The target is a YCII-related domain-containing protein from Actinomycetes.

Target sequence: MTTQQFLVIHMTDSTAPAQLPQDEDRRMLESWAQEGAEAGTLGSGASVAGRDRAKSVVVRDGRTIVTDGPFPEFKEWFAGYDLVEAESIDDAAAYMAKHPTAVHGRVLILPTVPLPWEQD

Starting minibinder sequence: SSELVQYIIDLQNNNLDKAKKFARKNGVGGLFASLGGKTPLSKIILAKNAIRMISKKLSKDEMEELLESIKNIENIDESIYDFAKRVYDKKF

Co-folded model of the target and the binder:
Amino acid sequence: MTTQQFLVIHMTDSTAPAQLPQDEDRRMLESWAQEGAEAGTLGSGASVAGRDRAKSVVVRDGRTIVTDGPFPEFKEWFAGYDLVEAESIDDAAAYMAKHPTAVHGRVLILPTVPLPWEQD
Amino acid sequence: SSELVQYIIDLQNNNLDKAKKFARKNGVGGLFASLGGKTPLSKIILAKNAIRMISKKLSKDEMEELLESIKNIENIDESIYDFAKRVYDKKF
């Protein structure tokens, strides 16, 4: 009845098996996108640049530490994100199983939640 | 909503650099990057996605203006107008 919002993170996997043929990948993506557009499932999203263009920022004992990519210690990396509206995380997962990234990479799905102090 | 109409026109006319700017501004940049907008099917999917996303924020009057504007696009693919009409009919 009520839809919820989920953050979907598209991940690359440098150890992943072979990519789909280009035509199959494109058809799969188009079918997925058309379904989401028709149903209103698919919200905002973006592709992101590769790991060599990333920065990491931490603050330790008041000291800011900024580190540049490519962060080779990470075996998987971010390729993009989408916001998905679905009735449940299982529905969101079923929808994302149709995306090419689920075949040749990994899709992580997390519900968005309010911050603790926003829950009056 | 005039920006959305221009996006649909830009997709039709292969003005893809302009279409990309709209897509980035309006939260559909990831889908645009994935689909590209070069094929007729990708143009339709991108247009429908943008209509769905932007219509969530439109009043009834604004959506009616959008429908009229889409209908009047020269050589508009009827499936795009039909989709916008369905979105309107379900929402209002």

Nothing here is measured in a laboratory: the structures and every change in binding are a model's predictions.

What happens when the binder takes the replacement N14→G, in a loop?

Prediction: Affinity is expected to stay about the same. Neither residue holds a lasting contact with the target. A few hydrogen bonds rearrange elsewhere, including a new one from binder K56 to the backbone of target G40, without net benefit. The starting design remains the running best.

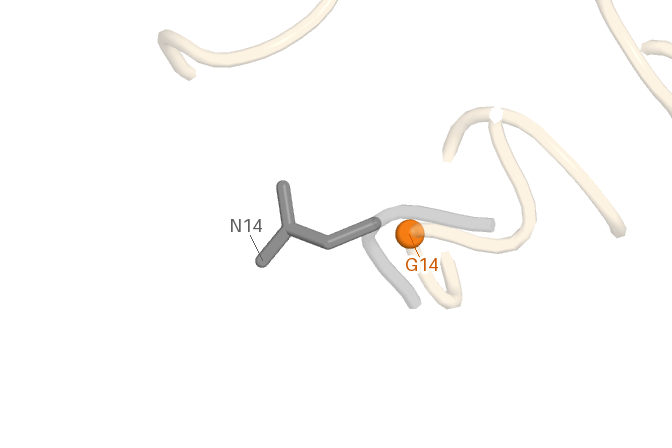
N14→G has no target residue near enough to draw; close-ups show the old side chain in gray, the new one in orange and target residues in blue. Dashes in these pictures mark polar contacts in a single prediction; the text counts only contacts that most of the models share.

What do N49→G and K56→H do together in the binder's helix 4?

Prediction: They are expected to reduce affinity. Binder N49 only brushes target A37 and L42, as K56 does target G40, yet the variant cannot be placed reliably on the target. Glycine may loosen the helix, but this step cannot separate the two replacements. Neither is kept.

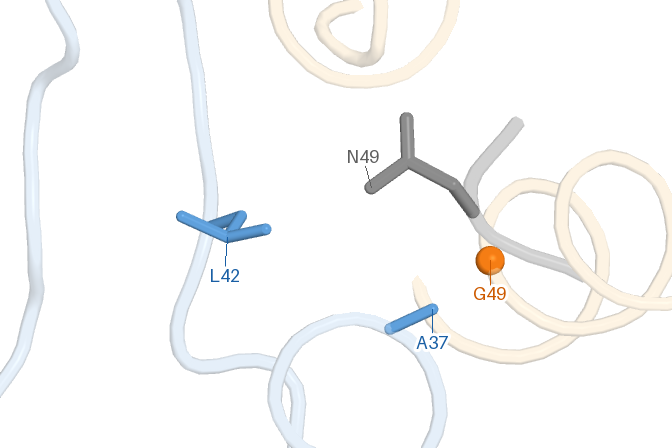
N49→G is shown with target A37 and L42.

How does L41→F fare, in the same binder helix?

Prediction: Predicted affinity falls. Leucine rests against target E30, on a helix, whereas the phenylalanine variant has no dependable binding position. A broad, rigid ring may fit this spot poorly, though there are no trustworthy new contacts to confirm it. Leucine stays.

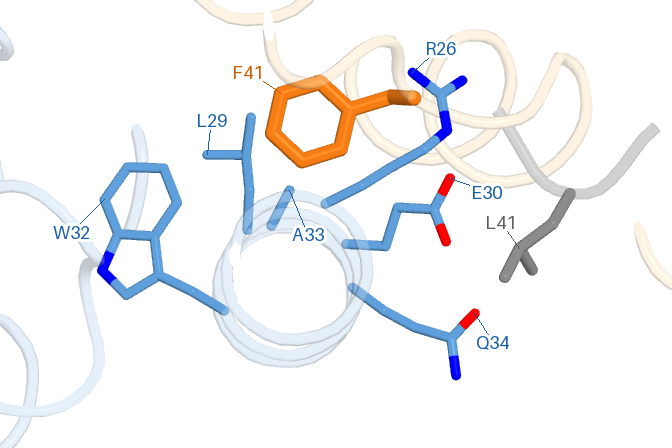
L41→F, laid onto the earlier design's pose, is shown with target R26, L29, E30, W32, A33 and Q34.

What follows from R52→P, farther along the binder's helix 4?

Prediction: This replacement is expected to reduce affinity. Arginine hydrogen-bonds to the backbone of target A37 and E38 and lies against target G40. With proline, the arrangement of the complex becomes uncertain. Proline lacks the backbone NH that a helix relies on, so distortion is a likely cause, and the variant is dropped.

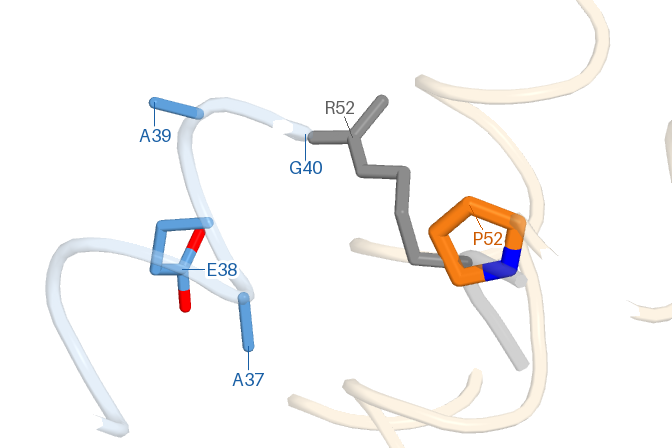
R52→P is shown beside target A37, E38, A39 and G40.

What if the binder combines L35→F in helix 3 with R86→S in helix 6?

Prediction: Predicted affinity falls with this pair. In the running best, L35 sits against target L29 and E30, and R86 forms a salt bridge with target E38. The variant finds no convincing way to dock. Added bulk, lost charge or both could be responsible, and the starting design stands.

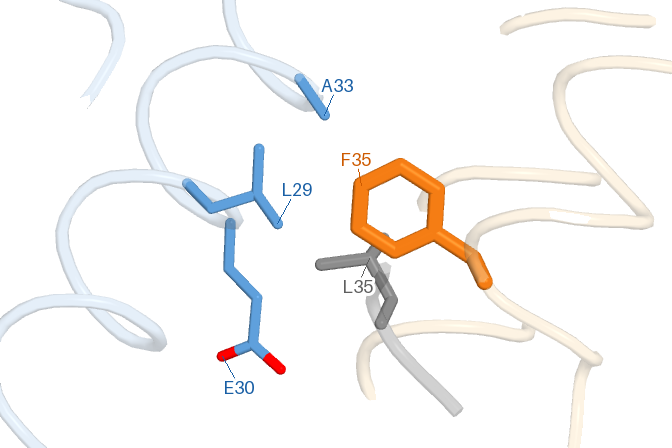
L35→F is shown with target L29, E30 and A33.

Where do N49→I and M53→Q, both in helix 4, leave the binder?

Prediction: Predicted affinity holds roughly level. Isoleucine settles against target A37, which asparagine only grazes, while glutamine gives up methionine's packing against target G43 and S44. The backbone hydrogen bond from binder G27 to target G45 disappears, and binder L31 forms one there instead. Gains and losses may cancel, and the pair is not carried forward.

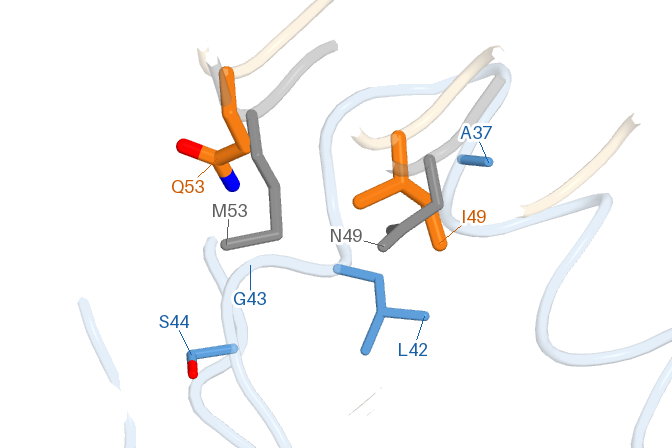
N49→I and M53→Q are shown with target A37, L42, G43 and S44.

What does R52→M do in the binder's helix 4?

Prediction: It is expected to enhance affinity. Methionine still lies against target G40 but gives up arginine's hydrogen bonds to the backbone of target A37 and E38. Binder K56 gains a hydrogen bond to the G40 backbone, while binder R86 loses its salt bridge to target E38. Glycine leaves the target's backbone exposed, and a long, flexible, nonpolar side chain may cover it well. This design becomes the running best.

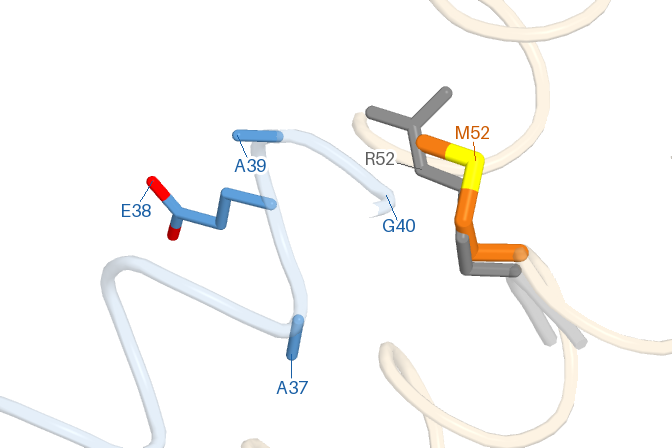
R52→M is shown with target A37, E38, A39 and G40.

And what about M52→V at that same binder position?

Prediction: Predicted affinity falls. Valine also touches target G40, but binder K56 loses its hydrogen bond there. Valine is shorter, branches close to the backbone and favors helices less than methionine does, so reach or helix stability may be at issue. M52 stays.

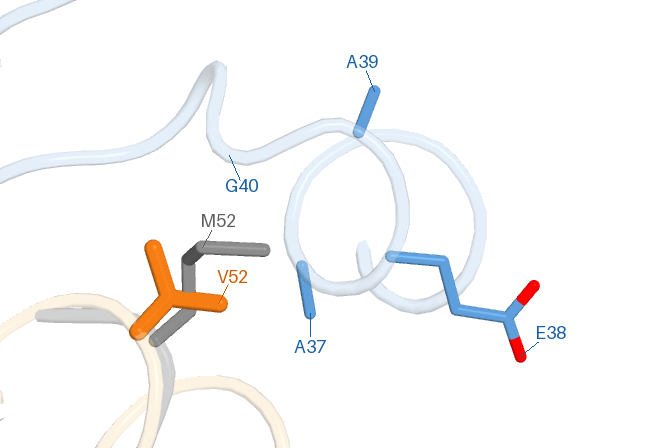
M52→V is shown beside target A37, E38, A39 and G40.

How does the binder respond to a negative charge in helix 4, through L41→D?

Prediction: Little change in affinity is expected. Leucine's packing against target E30 gives way to two negative charges close together, normally an unfavorable pairing. However, binder K56 gains a salt bridge with target E85, and binder L35 a backbone hydrogen bond with target R26. These may offset the repulsion. The running best is unchanged.

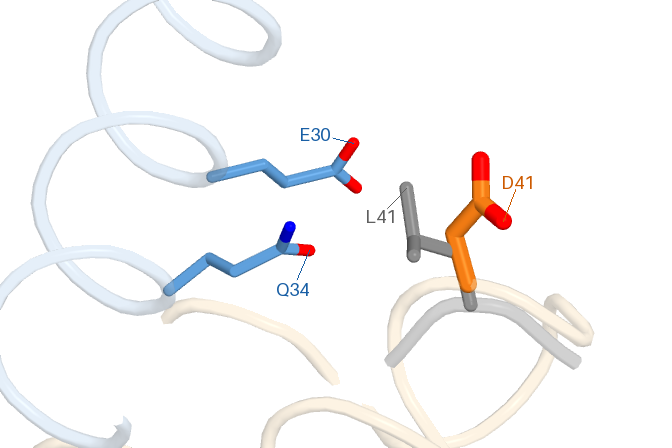
L41→D is shown with target E30 and Q34.

What comes of pairing L41→F with I45→Q, a turn apart on that binder helix?

Prediction: Predicted affinity falls sharply. Binder L41 touches target E30, and I45 fits against target E30, A33 and Q34; with both replaced, no reliable complex emerges. Phenylalanine is already unfavorable alone in the starting design, and polar glutamine may further spoil the fit against the target helix, though its share is not isolated. Both are discarded.

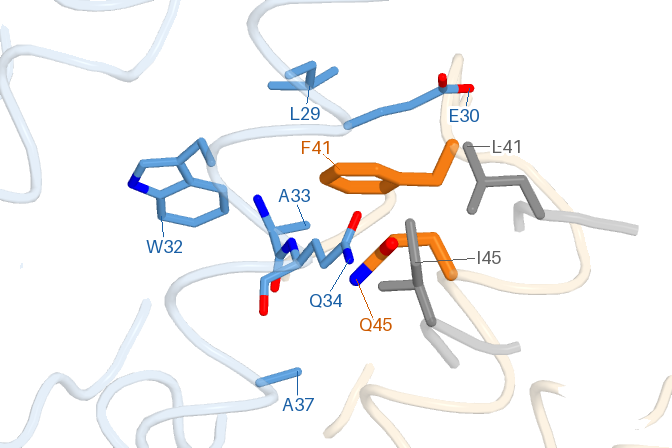
L41→F and I45→Q are shown with target L29, E30, W32, A33, Q34 and A37.

What does adding a hydroxyl do, through F83→Y in the binder's helix 6?

Prediction: It is expected to reduce affinity. Tyrosine keeps phenylalanine's contact with target E38, and also touches target A37 and hydrogen-bonds to its backbone. Binder K56 and R86 gain salt bridges to target E85 and E38, respectively, while K56 loses its hydrogen bond to target G40. These contacts, mostly gains, do not readily explain the decline. F83 is retained.

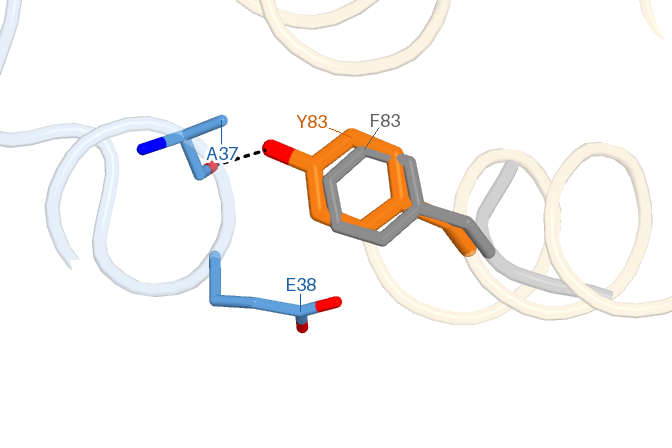
F83→Y is shown with target A37 and E38.

What about a positive charge in the binder's helix 4, through L41→K?

Prediction: Predicted affinity rises. Lysine only grazes target E30, where leucine packs, so a direct salt bridge is not the explanation. The binder shifts: its G27 pairs backbone to backbone with target S44, and its G29 with target L42 and G43. Binder L35 lets go of target L29, and binder M53 of target G43. The new seating or longer-range attraction to E30 may help, although the tolerated aspartate suggests that charge is not the whole story. K41 joins M52 in the running best.

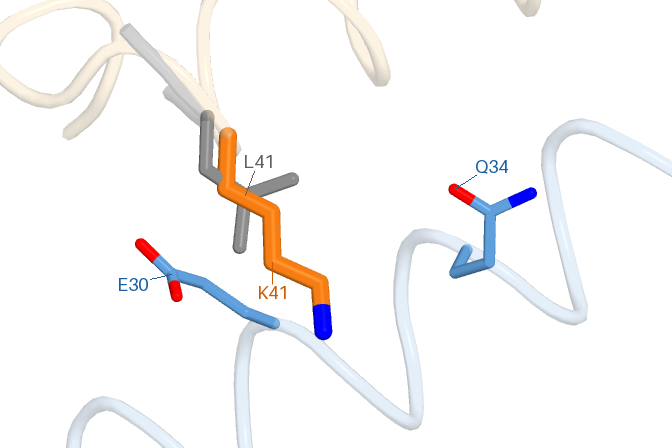
L41→K is shown with target E30 and Q34.

How do G29→T in the binder's helix 3 and N49→H in its helix 4 play out together?

Prediction: The pair is expected to enhance affinity. In the running best, N49 touches target A37 and hydrogen-bonds to the backbone of target L42. Histidine keeps these contacts, packs against L42 and also bonds to the backbone of target G43. Threonine loses glycine's backbone bonds to target L42 and G43 and only skims target G45 and A46.

The binder shifts again, so that its G27 and G30 pair with the backbone of target G45 and its L31 rests on target L42, as at the start. A ring that both packs and hydrogen-bonds plausibly suits this junction of loop and strand, but neither replacement can be credited alone. Both enter the running best.

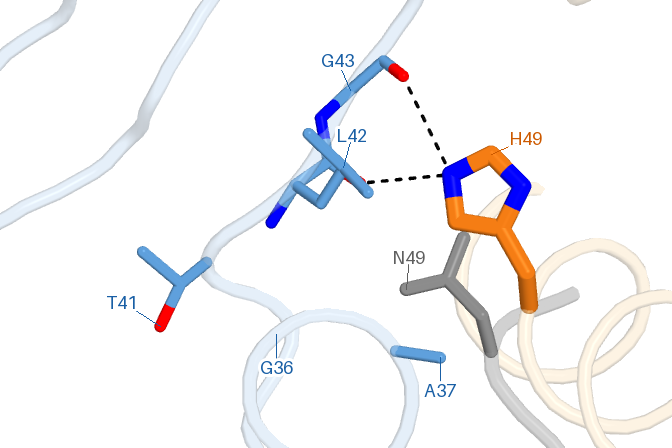
N49→H is shown with target G36, A37, T41, L42 and G43.

What is the effect of K91→I in the binder's helix 6?

Prediction: Predicted affinity is essentially unchanged. Neither side chain keeps in touch with the target, which probably explains why losing the charge matters so little. The running best keeps K91.

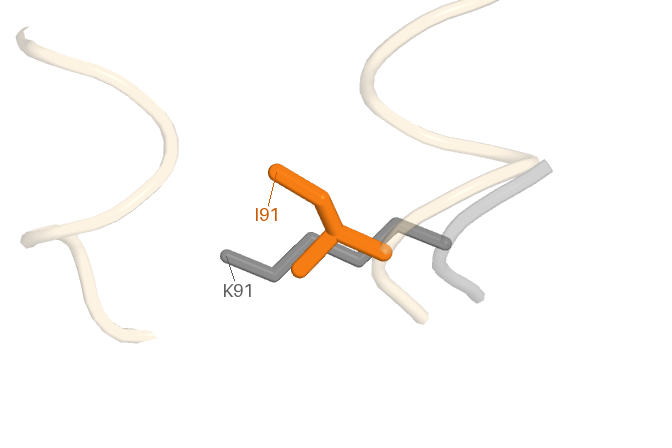
K91→I is shown with no target residue close enough to draw.

What happens with K41→I and K56→E, both in the binder's helix 4?

Prediction: They are expected to reduce affinity greatly. By now binder K41 both packs against target E30 and forms a salt bridge with it; isoleucine preserves only the packing. Binder K56 lies against target G40, bonds to its backbone and pairs with target E85, whereas glutamate holds no lasting contact. Losing positive charge opposite these acidic residues is a likely cause, though the step cannot divide the blame. Both lysines stay.

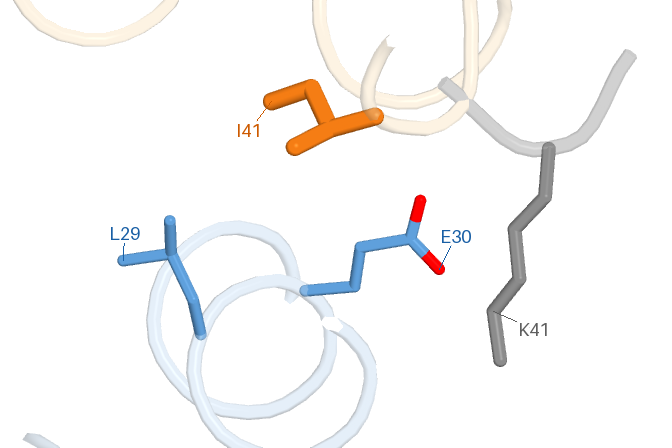
K41→I, with the old binder laid onto the new pose, is shown beside target L29 and E30.

Where do G30→I in helix 3 and H49→M in helix 4 take the binder?

Prediction: Predicted affinity falls steeply. Isoleucine presses against target G45, A46, S47 and G80, but glycine's backbone hydrogen bond to G45 is gone. Methionine touches target A37, L42 and G43 without histidine's hydrogen bonds. Binder S34 and L35 also lose their backbone hydrogen bonds with target R26. Extra nonpolar contact seems a poor substitute for these polar interactions, though either replacement could dominate. Neither is kept.

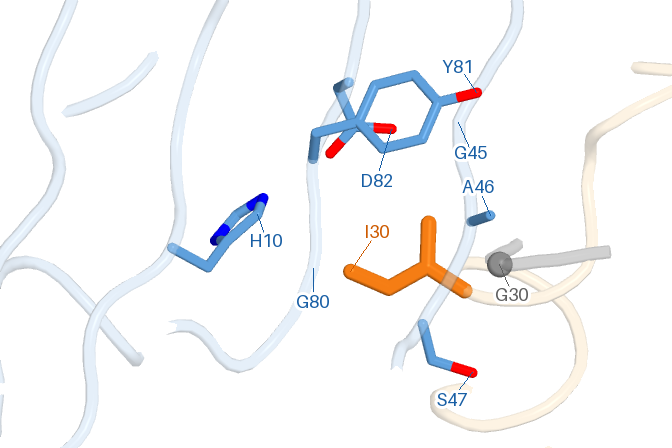
G30→I is shown with target H10, G45, A46, S47, G80, Y81 and D82.

What does F83→Y in the binder's helix 6 do in the present running best?

Prediction: A large fall in affinity is predicted. Tyrosine keeps the contact with target E38 and again hydrogen-bonds to the backbone of target A37. Binder M53 gains contact with target S44, while binder S34 loses its bond to target R26. The contacts do not account for so large a loss. Since tyrosine is unfavorable in both backgrounds, taking its hydroxyl out of water may cost more than the new bond repays. F83 stays.

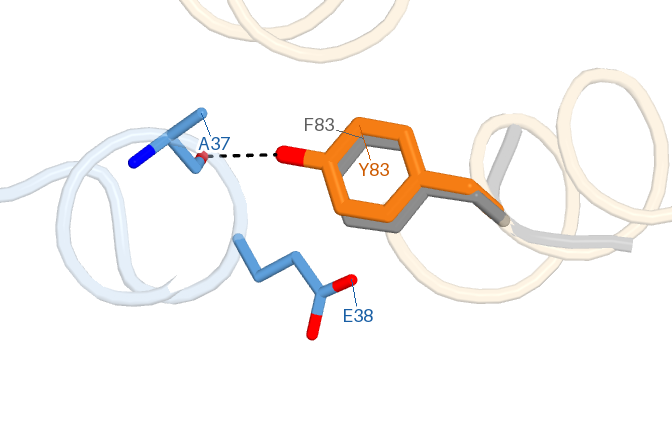
F83→Y is shown beside target A37 and E38.

How does V28→T fare in the binder's helix 3?

Prediction: Affinity is expected to remain much the same. Valine only brushes target S44 and G45, and the similarly shaped threonine just grazes G45. Binder S34 gains contact with target L29. The side chain at binder position 28 seems too lightly engaged for its polarity to matter, and valine is retained.

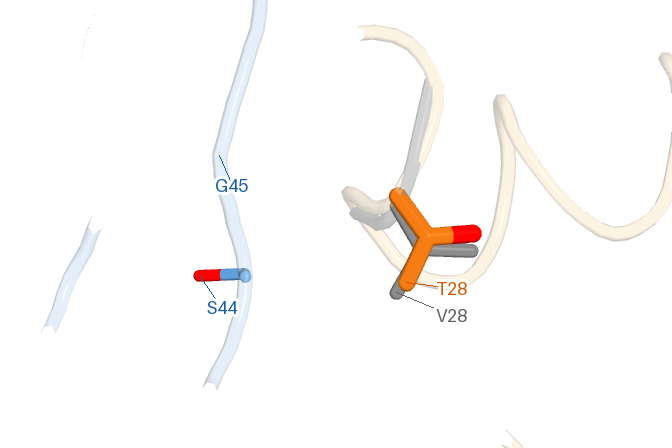
V28→T is shown with target S44 and G45.

The best design overall carries G29→T, L41→K, N49→H and R52→M. Its predicted affinity is far higher than that of the starting design, and its interface is modelled with confidence.

Final sequence: SSELVQYIIDLQNNNLDKAKKFARKNGVTGLFASLGGKTPKSKIILAKHAIMMISKKLSKDEMEELLESIKNIENIDESIYDFAKRVYDKKF

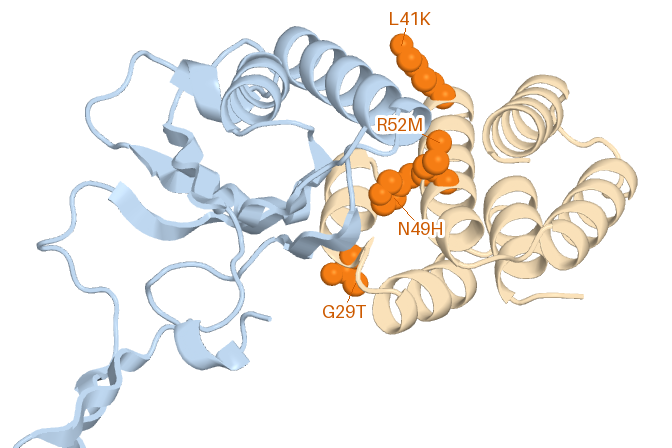
The whole final complex shows the target in pale blue and the binder in pale orange, with side chains that differ from the start as orange spheres.

What, then, does this target want from a binder? The predictions favor hydrogen bonds to its exposed backbone. Binder G27 and G30 pair with target G45, and binder H49, introduced together with T29, supplies a polar ring that bonds to target L42 and G43. Binder S34 and L35 add backbone hydrogen bonds with target R26.

Around these, the predictions favor nonpolar side chains on the binder: L31 against target L42, L35 and I45 along the target helix, flexible M52 and M53 over target G40 and G43, and F83 against target E38. They also favor positive charge along helix 4, where binder K41, K48 and K56 meet target E30, E38 and E85, respectively.

In the binder, the predictions argue against phenylalanine at 41, proline or valine at 52 and tyrosine at 83. From paired replacements, and so less certainly, they also disfavor bulk at 30 or 35, a polar residue at 45, glycine or methionine at 49 and a negative charge at 56. More contact does not by itself raise predicted affinity: the favored design matches the target's backbone, shape and charge together.